The target is a CYTH domain-containing protein from Actinomycetes.

Target sequence: MTREIEVKYRVRDLAALEAALLHRGVRLSPPAHQDDQAYAEQGWTYGQSKLGVTFARLRTQQGRHLFTVKRPLDNAMACFEHETEVTDRAEMHSAIVAMGFYPTVRIVKTRRTSTLKNMTICVDEVEHAGSFVEIERTVHGDENGLAVQEELHAFACSLGLDLERTTETYDSLVRAT

Starting antibody Fv, with heavy chain (HC) and light chain (LC) each numbered sequentially: VH: QVQLQESGPGLVKPSETLSLTCTVSGFSISSHDWHWVRQAPGKGLEWLGVITSSGKTHYNTPFTSRLTISVDTSKNQFSLKLSSVTAADTAVYYCAREQSNALDHWGQGTLVTVSS VL: EIVLTQSPDFQSVTPKEKVTITCRASQSVNYKLHWYQQKPDQSPKLLIKHATDLESGIPSRFSGSGSGTDFTLTINSLEAEDAATYYCQQHHSEPWTFGQGTKLEIK

Here is the predicted structure of the unmutated complex.
């Protein structure tokens, strides 16, 4: 499987981040609005193991609606996943609930993206959670993922900004507010 | 602007080694991952392998014993060697740059014919 | 290895018409699918990234849709210059694989 390695940071000063990126020749894309509703199987609650539990997501982005189903299998390295486009978000939501899921967190964000060398840079403004920057690149075969993380982190540090590294998901970050 | 150009002999004898070089201009070769793809005459595209910015390689399964991809950063070039060639290896060979998992720049291709 | 099967293999099309080309993966590749155009005697050219994202400089008459196993490339108002062979390509798993191609010719 082709892997992607990423690092993520809270951004205290979004304008300063944008200026630092532009100085490096990074021109961000127009903003793309994304509205995610997450769902869990009935009987699961936050704090319980996710292994063997089915989770769903309904994502709207640029007028398109995506339905995703995930089930972590025997460990964090194995995951059942399927995704397809649906035409009607409201009807799909009702169907998901009827199948025995309940809505959990809703994550609404605006994402702008760009590239620099082999890196993809995403600047996110997440409702109720703040501003973030994610930096990632693809790794092939047996490339060392830790060494790649260090490379990406060194780039982030070179921006000379007050960035706070985080490993939390937007799910966690939005729920904490 | 990124430009890629394949070079090497257009004719190779069976059982010998096919050797090609991709010269990259407009960008440092060390900042990206680089691929080789081939296309037999009148056929579709076949991925051969990748060399990463850190020098790691990964090859398509049928080629793991015959294919070597290498990089020369001082010349801003990467190369392909395919040993023990047969007529089935006759193809146009393309080098390509990876950006965000996509092959966004391709060389013009060079035809290599395997014939006695 | 993930097999990509395109339909149709060949299509003769009329300018200004809407054209659809499909790509089916042997297993889910999520959105990790790209589309390339190859005009006669030219190298491939990236059209669509990640199933739906139009590459910079590509005309807006091209669009991509789908996820998982079923993908579609659409040309909304065909131009004569669109006569080419079109390939889907997955990057979900190595080895990276291409569909067998769909050749479009102008009537």
């Amino acid at each position: 499987m082709t892997r992607e390695i990423e690092v993520k940071y809270r951004v205290r000063d979004l304008a300063a981040l944008e200026a630092a990126l532009l100085h490096r020749g990074v021109r961000l894309s127009p903003p793309a609005h994304q509205d995610d509703q997450a769902y869990a199987e009935q009987g699961w609650t936050y704090g319980q193991s996710k292994l063997g539990v089915t989770f769903a997501r309904l994502r709207t982005q640029q007028g398109r609606h995506l339905f995703t189903v995930k089930r972590p299998l025997d460990n964090a390295m194995a995951c059942f996943e399927h995704e397809t486009e649906v035409t009607d978000r409201a009807e799909m939501h009702s169907a998901i609930v009827a199948m025995g899921f309940y809505p959990t967190v809703r994550i609404v964000k605006t994402r702008r993206t760009s590239t620099l060398k082999n890196m993809t840079i995403c600047v996110d403004e997440v409702e109720h959670a703040g501003s973030f920057v994610e930096i990632e690149r693809t790794v092939h075969g047996d490339e060392n993922g830790l060494a790649v993380q260090e490379e990406l982190h060194a780039f982030a540090c070179s921006l000379g900004l007050d960035l706070e590294r985080t490993t939390e998901t937007y799910d966690s970050l939005v729920r904490a507010t | 602007q990124v430009q890629l150009q394949e070079s090497g002999p257009g004719l190779v004898k069976p059982s010998e080694t096919l050797s090609l070089t991709c010269t990259v201009s407009g960008f440092s070769i060390s900042s990206h991952d680089w691929h080789w793809v081939r296309q037999a005459p009148g056929k579709g595209l076949e991925w051969l392998g990748v060399i990463t910015s850190s020098g790691k390689t990964h090859y398509n399964t049928p080629f793991t014993s015959r294919l070597t991809i290498s990089v020369d950063t001082s010349k801003n070039q990467f190369s392909l060697k395919l040993s023990s060639v047969t007529a089935a290896d006759t193809a146009v060979y393309y080098c390509a740059r990876e950006q965000s998992n996509a092959l966004d720049h391709w060389g013009q291709g060079t035809l290599v014919t395997v014939s006695s | 290895e993930i097999v990509l099967t395109q339909s149709p293999d060949f299509q003769s099309v009329t300018p200004k018409e809407k054209v659809t080309i499909t790509c089916r993966a042997s297993q889910s590749v999520n959105y990790k699918l790209h589309w390339y155009q190859q005009k006669p005697d030219q190298s491939p050219k990236l059209l669509i990234k990640h199933a739906t994202d139009l590459e910079s400089g590509i005309p807006s008459r091209f669009s991509g849709s789908g996820s998982g196993t079923d993908f579609t490339l659409t040309i909304n108002s065909l131009e004569a210059e669109d006569a080419a062979t079109y390939y889907c390509q997955q990057h979900h798993s190595e080895p990276w694989t291409f569909g067998q191609g769909t050749k479009l010719e102008i009537k």

All structures and binding effects here are computed predictions, with no experimental measurement behind them.

## Round 1

What does HC H35Q, in CDR-H1, do to the starting baseline?

It is predicted to impair binding severely and is dropped. Histidine only grazes target H140, yet with glutamine the antibody cannot be placed reliably. So slight a contact does not explain the loss; the ring may help support the surrounding loops.

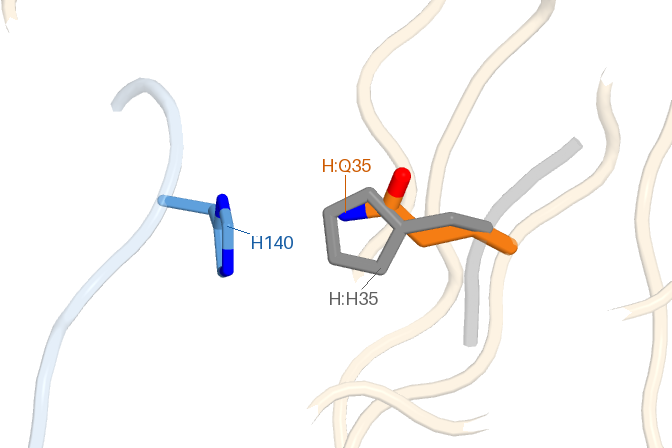
HC H35Q, with the old side chain in gray, the new one in orange and target H140 in blue. Throughout, dashed lines are the polar contacts of just the one model drawn; the description keeps to bonds found in a majority of the models.

## Round 2

How does HC T52I, in CDR-H2, fare?

It comes out far behind in the prediction. Threonine rests against target H140 and E143, whereas isoleucine yields no dependable model of the complex. A larger side chain without a hydroxyl may fit this polar spot poorly, and threonine stays.

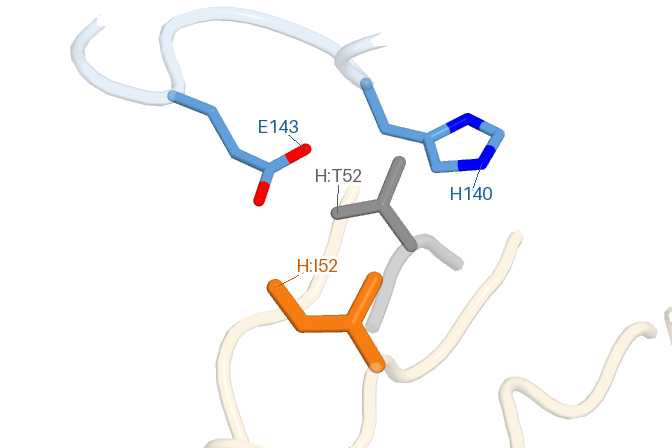
HC T52I beside target H140 and E143.

## Round 3

What follows from placing an acid in CDR-H1 with HC S31D?

The substitution is predicted to improve binding and joins the baseline. Both residues lie against target K117 and share a backbone hydrogen bond with target N118. Elsewhere, HC S53 gains a hydrogen bond to target R137, while HC N101 loses one to target T138. Aspartate may complement the lysine's positive charge, although no salt bridge appears.

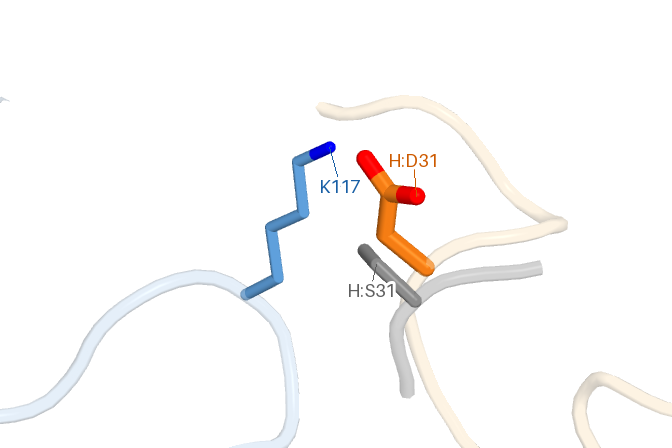
HC S31D next to target K117.

## Round 4

Does removing a CDR-H3 side chain with HC N101G matter?

The variant comes out about level in the prediction, so the baseline stands. Asparagine hydrogen-bonds to target E4 and leans on T138, while glycine only brushes T138. New contacts from LC K32 and H91 to target T2 may offset this and some losses in CDR-H2.

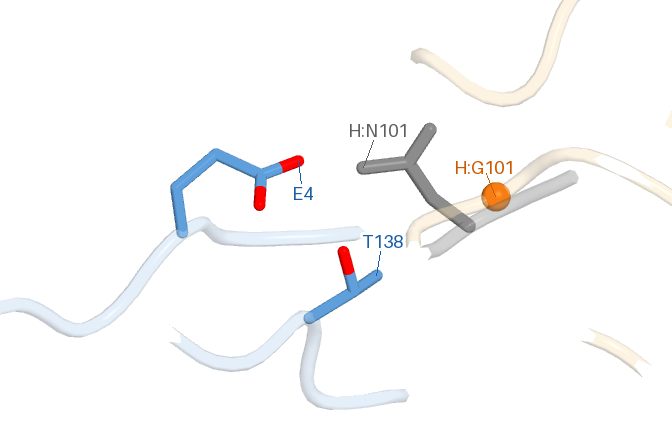
HC N101G with target E4 and T138.

## Round 5

How does HC H58Y/LC N30S, in CDR-H2 and CDR-L1, compare with the baseline?

The pair comes out ahead in the prediction, and both are carried forward. Histidine hardly reaches target G141, but tyrosine covers target H140 and G141 and hydrogen-bonds to D142 and the backbones of H140 and D142. HC K56 also gains a salt bridge to target D142.

LC position 30 goes from no lasting contact to a faint one with target E81. The tyrosine's longer reach and hydroxyl seem the likelier cause, but neither substitution is tested alone.

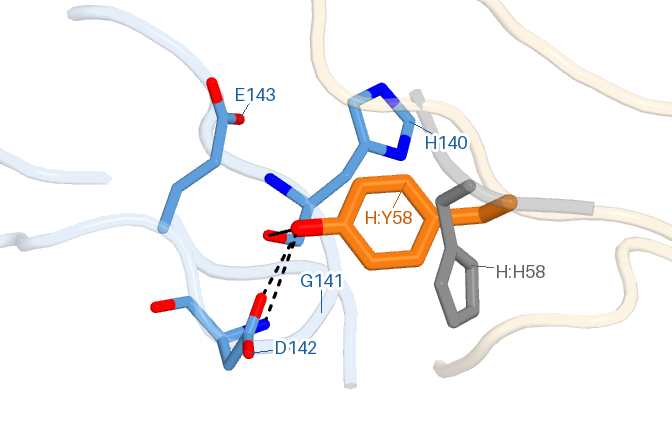
HC H58Y against target H140, G141, D142 and E143.

## Round 6

What is the effect of HC S100D/LC E94S, in CDR-H3 and CDR-L3?

It is predicted to impair binding greatly, and neither substitution is kept. HC S100 hydrogen-bonds to target T120; aspartate loses that bond and sits near the like charge of target E4. LC E94 hydrogen-bonds to target T2 and H140 and the backbones of M1, T2 and G141, whereas serine merely skims M1. Repulsion and lost bonds could both contribute.

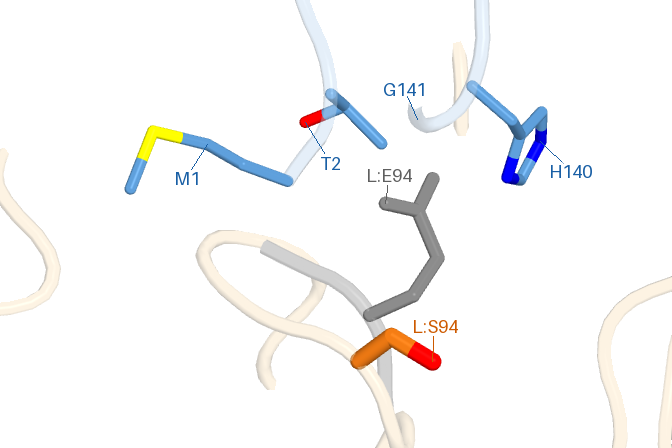
LC E94S near target M1, T2, H140 and G141.

## Round 7

Where does the CDR-H2 pair HC S53P/Y58H land?

It lands far behind the baseline in the prediction. Proline gives up serine's faint contacts with target N118 and R137, and histidine keeps only a contact with target G141. HC T52 and S54 also lose their hydrogen bonds to target E143. Losing the tyrosine's bonds probably hurts, and proline may distort the loop, but their shares cannot be separated.

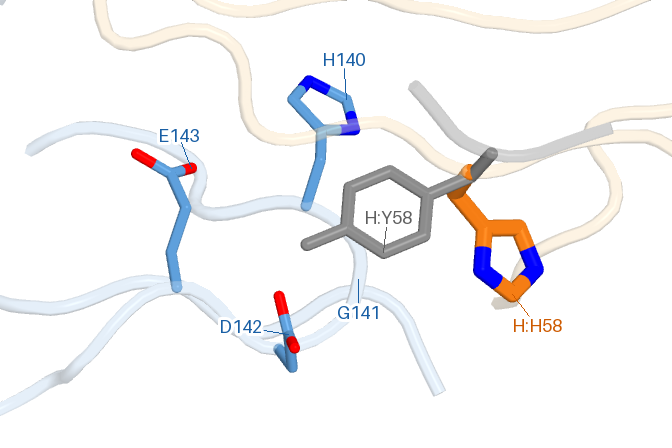
HC Y58H beside target H140 through E143.

## Round 8

What happens when CDR-L3 takes LC E94W/W96L?

A large impairment of binding is predicted, with no trustworthy bound arrangement. In the baseline, LC E94 links the target's N-terminus to its H140 region, while LC W96 hydrogen-bonds to target T2 and rests on H140. Tryptophan cannot accept hydrogen bonds as glutamate does, and leucine's side chain forms none, so either could be responsible.

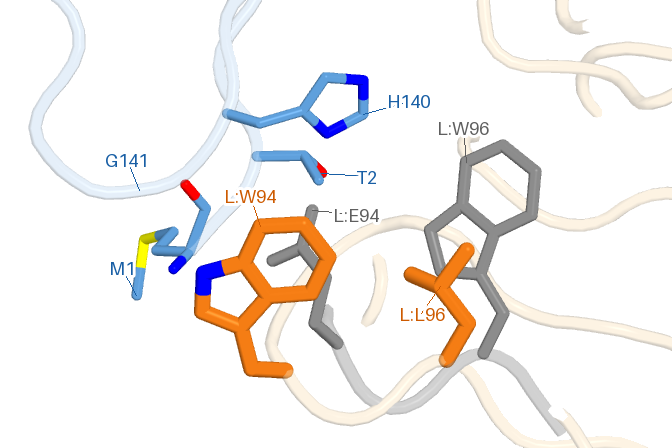
LC E94W/W96L with target M1, T2, H140 and G141.

## Round 9

How does the design respond to HC T52K/LC E94L, in CDR-H2 and CDR-L3?

It falls far behind in the prediction, and its position on the target becomes uncertain. Both original residues touch target H140, and the threonine also hydrogen-bonds to target E143. Lysine might seem suited to that acid but may be too long, while leucine lacks glutamate's polar tip. The pair is discarded.

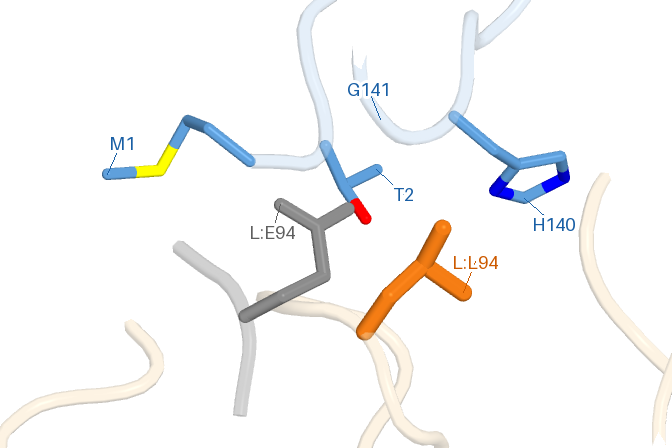
LC E94L facing target M1, T2, H140 and G141.

## Round 10

What comes of LC Y31R/E94D, in CDR-L1 and CDR-L3?

The pair is predicted to impair binding, leaving the baseline unchanged. Tyrosine hydrogen-bonds to target R57 and E83, whereas arginine sits near the like charges of target R57 and R59. Aspartate preserves glutamate's charge but is one carbon shorter, and it only grazes target H140 and G141. This round alone cannot divide the blame.

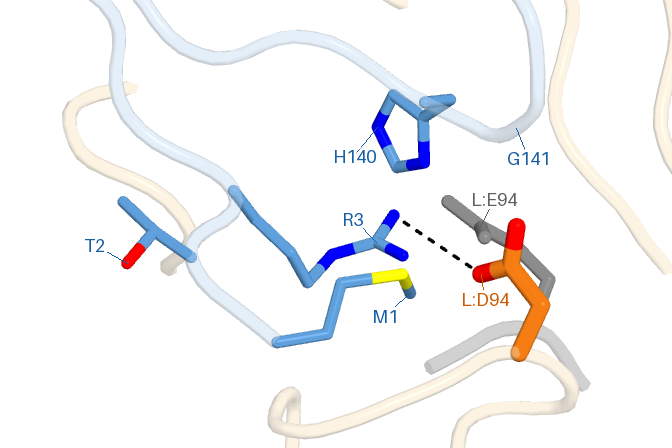
LC E94D among target M1, T2, R3, H140 and G141.

## Round 11

Which way does HC S53N/LC E94Y, in CDR-H2 and CDR-L3, move the design?

It comes out far behind the baseline in the prediction, without a reliable complex to inspect. HC S53 has only marginal contacts with target N118 and R137. Exchanging the extensively bonded LC E94 for a bulky ring is therefore the likelier cause, though that remains an inference.

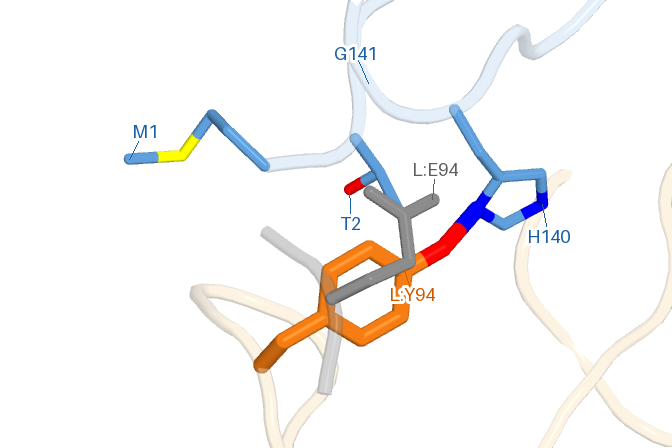
LC E94Y alongside target M1, T2, H140 and G141.

## Round 12

What does LC Y31R do by itself in CDR-L1?

It is predicted to improve binding and becomes part of the baseline. Arginine trades tyrosine's hydrogen bonds to target R57 and E83 for a salt bridge with E83, which apparently outweighs the nearness of target R57 and R59. This points to LC E94D as the liability in round 10.

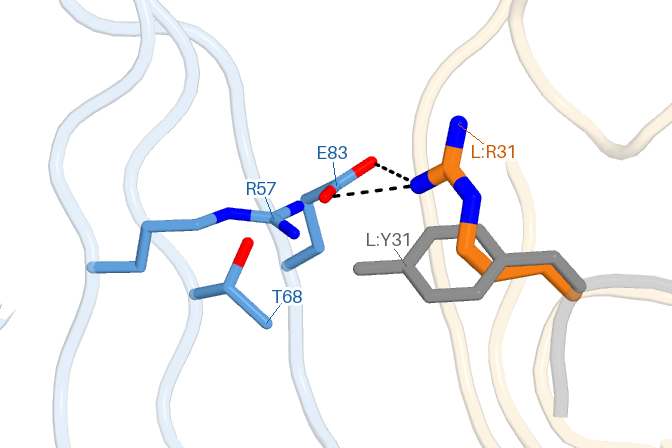
LC Y31R with target R57, T68 and E83.

## Round 13

How does HC D31S/Q99N, in CDR-H1 and CDR-H3, turn out?

The prediction puts it far behind, and it is set aside. Direct contacts do not explain why: HC position 31 still meets target K117 and N118, and HC position 99 still meets target T115. The pair does undo round 3, and HC T52 loses its hydrogen bond to target E143 while HC E98 stops packing against target H140, suggesting a shifted fit.

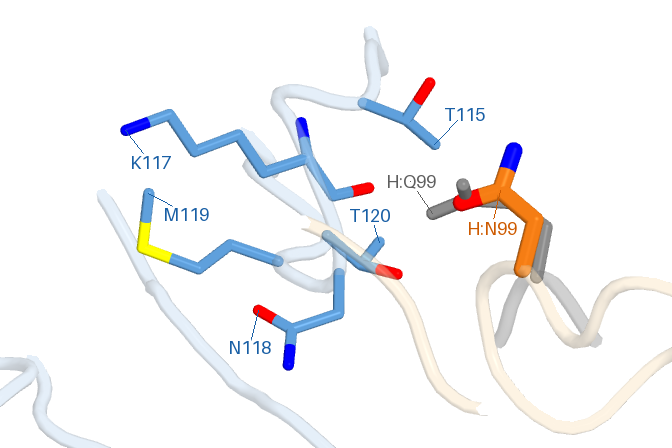
HC Q99N near target T115 and K117 through T120.

## Round 14

What is the result of LC E94G, in CDR-L3?

Glycine is predicted to impair binding, so glutamate stays. Hydrogen bonds to target M1, T2, H140 and G141 give way to a glancing contact with M1, and LC W96 loses its bond to target T2. A few contacts appear elsewhere but apparently do not compensate. As a lone substitution, this directly supports a role for the glutamate side chain.

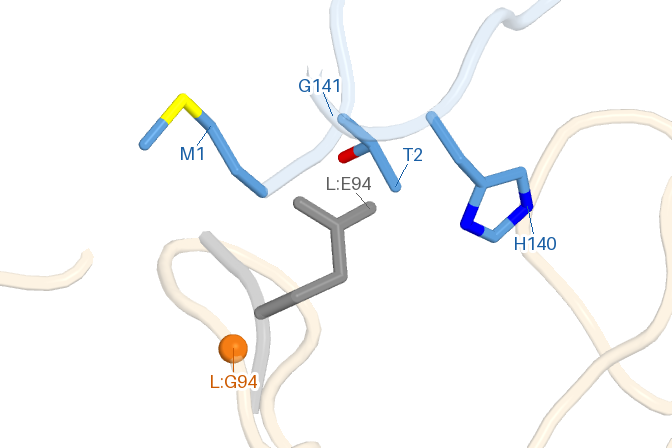
LC E94G opposite target M1, T2, H140 and G141.

## Round 15

What do the larger side chains of HC S54Y/N101R bring to CDR-H2 and CDR-H3?

They leave the design far behind the baseline in the prediction. Tyrosine exchanges serine's hydrogen bond to target E143 for one to E151, and lies against target R137, V148 and E151. Arginine swaps asparagine's bond to target E4 for bonds to T2 and H140. These new contacts do not explain the drop, but the added bulk may disturb others: HC E98 loses its packing against target H140, and LC K32 its bond to target T2.

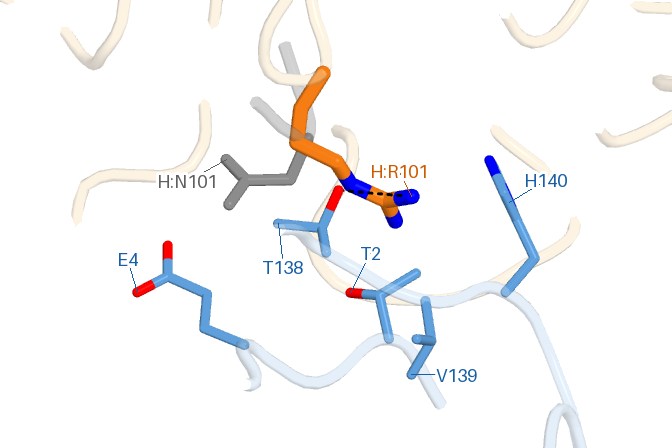
HC N101R with target T2, E4, T138, V139 and H140.

## Round 16

How does HC N101K/LC W96H, in CDR-H3 and CDR-L3, perform?

It is predicted to impair binding and is not adopted. Lysine keeps asparagine's contact with target T138 but loses the bond to E4. Histidine scarcely reaches target T2 and H140, which the larger tryptophan engages, and LC E94 loses a bond to target T2. Since HC position 101 tolerates glycine, the smaller ring is a plausible cause, though lysine could carry its own cost.

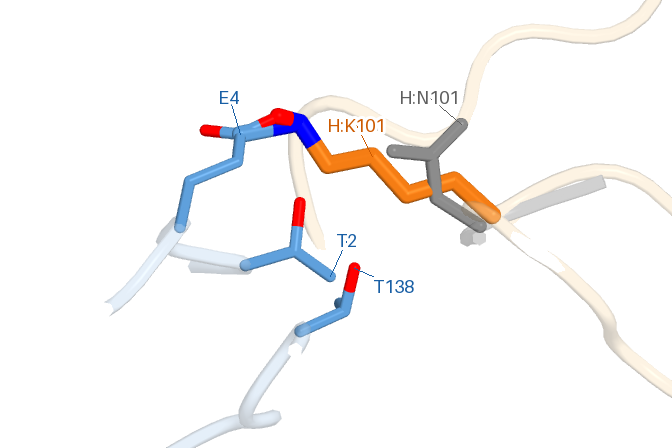
HC N101K beside target T2, E4 and T138.

## The resulting design

The best design carries HC S31D/H58Y and LC N30S/Y31R, and it comes out far ahead of the start in the prediction.

Its sequence: VH: QVQLQESGPGLVKPSETLSLTCTVSGFSISDHDWHWVRQAPGKGLEWLGVITSSGKTYYNTPFTSRLTISVDTSKNQFSLKLSSVTAADTAVYYCAREQSNALDHWGQGTLVTVSS VL: EIVLTQSPDFQSVTPKEKVTITCRASQSVSRKLHWYQQKPDQSPKLLIKHATDLESGIPSRFSGSGSGTDFTLTINSLEAEDAATYYCQQHHSEPWTFGQGTKLEIK

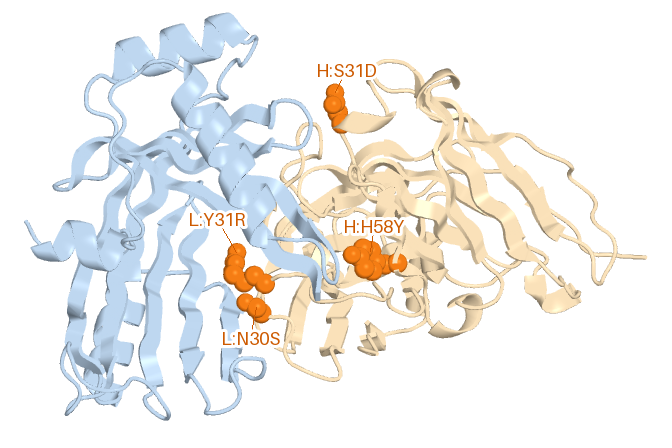
The whole final complex, with the target in pale blue, the binder in pale orange and side chains that differ from the start as orange spheres.

The predictions favor a binder that surrounds target H140 through E143 while holding target M1 and T2. LC E94 spans both regions and seems to need glutamate's length as well as its charge, since every variant replacing it falls behind. Beside it, the favored residue is LC W96, a large ring that can donate a hydrogen bond.

In CDR-H2, the models favor small hydroxyl-bearing HC T52 and S54 at target E143, positive HC K56 at target D142, and aromatic HC Y58 bonding to the target's backbone. They also prefer histidine at HC position 35, acidic HC D31 by target K117, and basic LC R31 by target E83. Support for HC S54, HC Y58 and LC W96 comes from paired substitutions, and for HC K56 from contacts alone.

The predictions argue against shortening LC E94 or making it hydrophobic, enlarging HC T52, and replacing HC H35 with glutamine. With less certainty, they disfavor proline at HC position 53, an acid near target E4, and long basic side chains at HC position 101, even where these add contacts.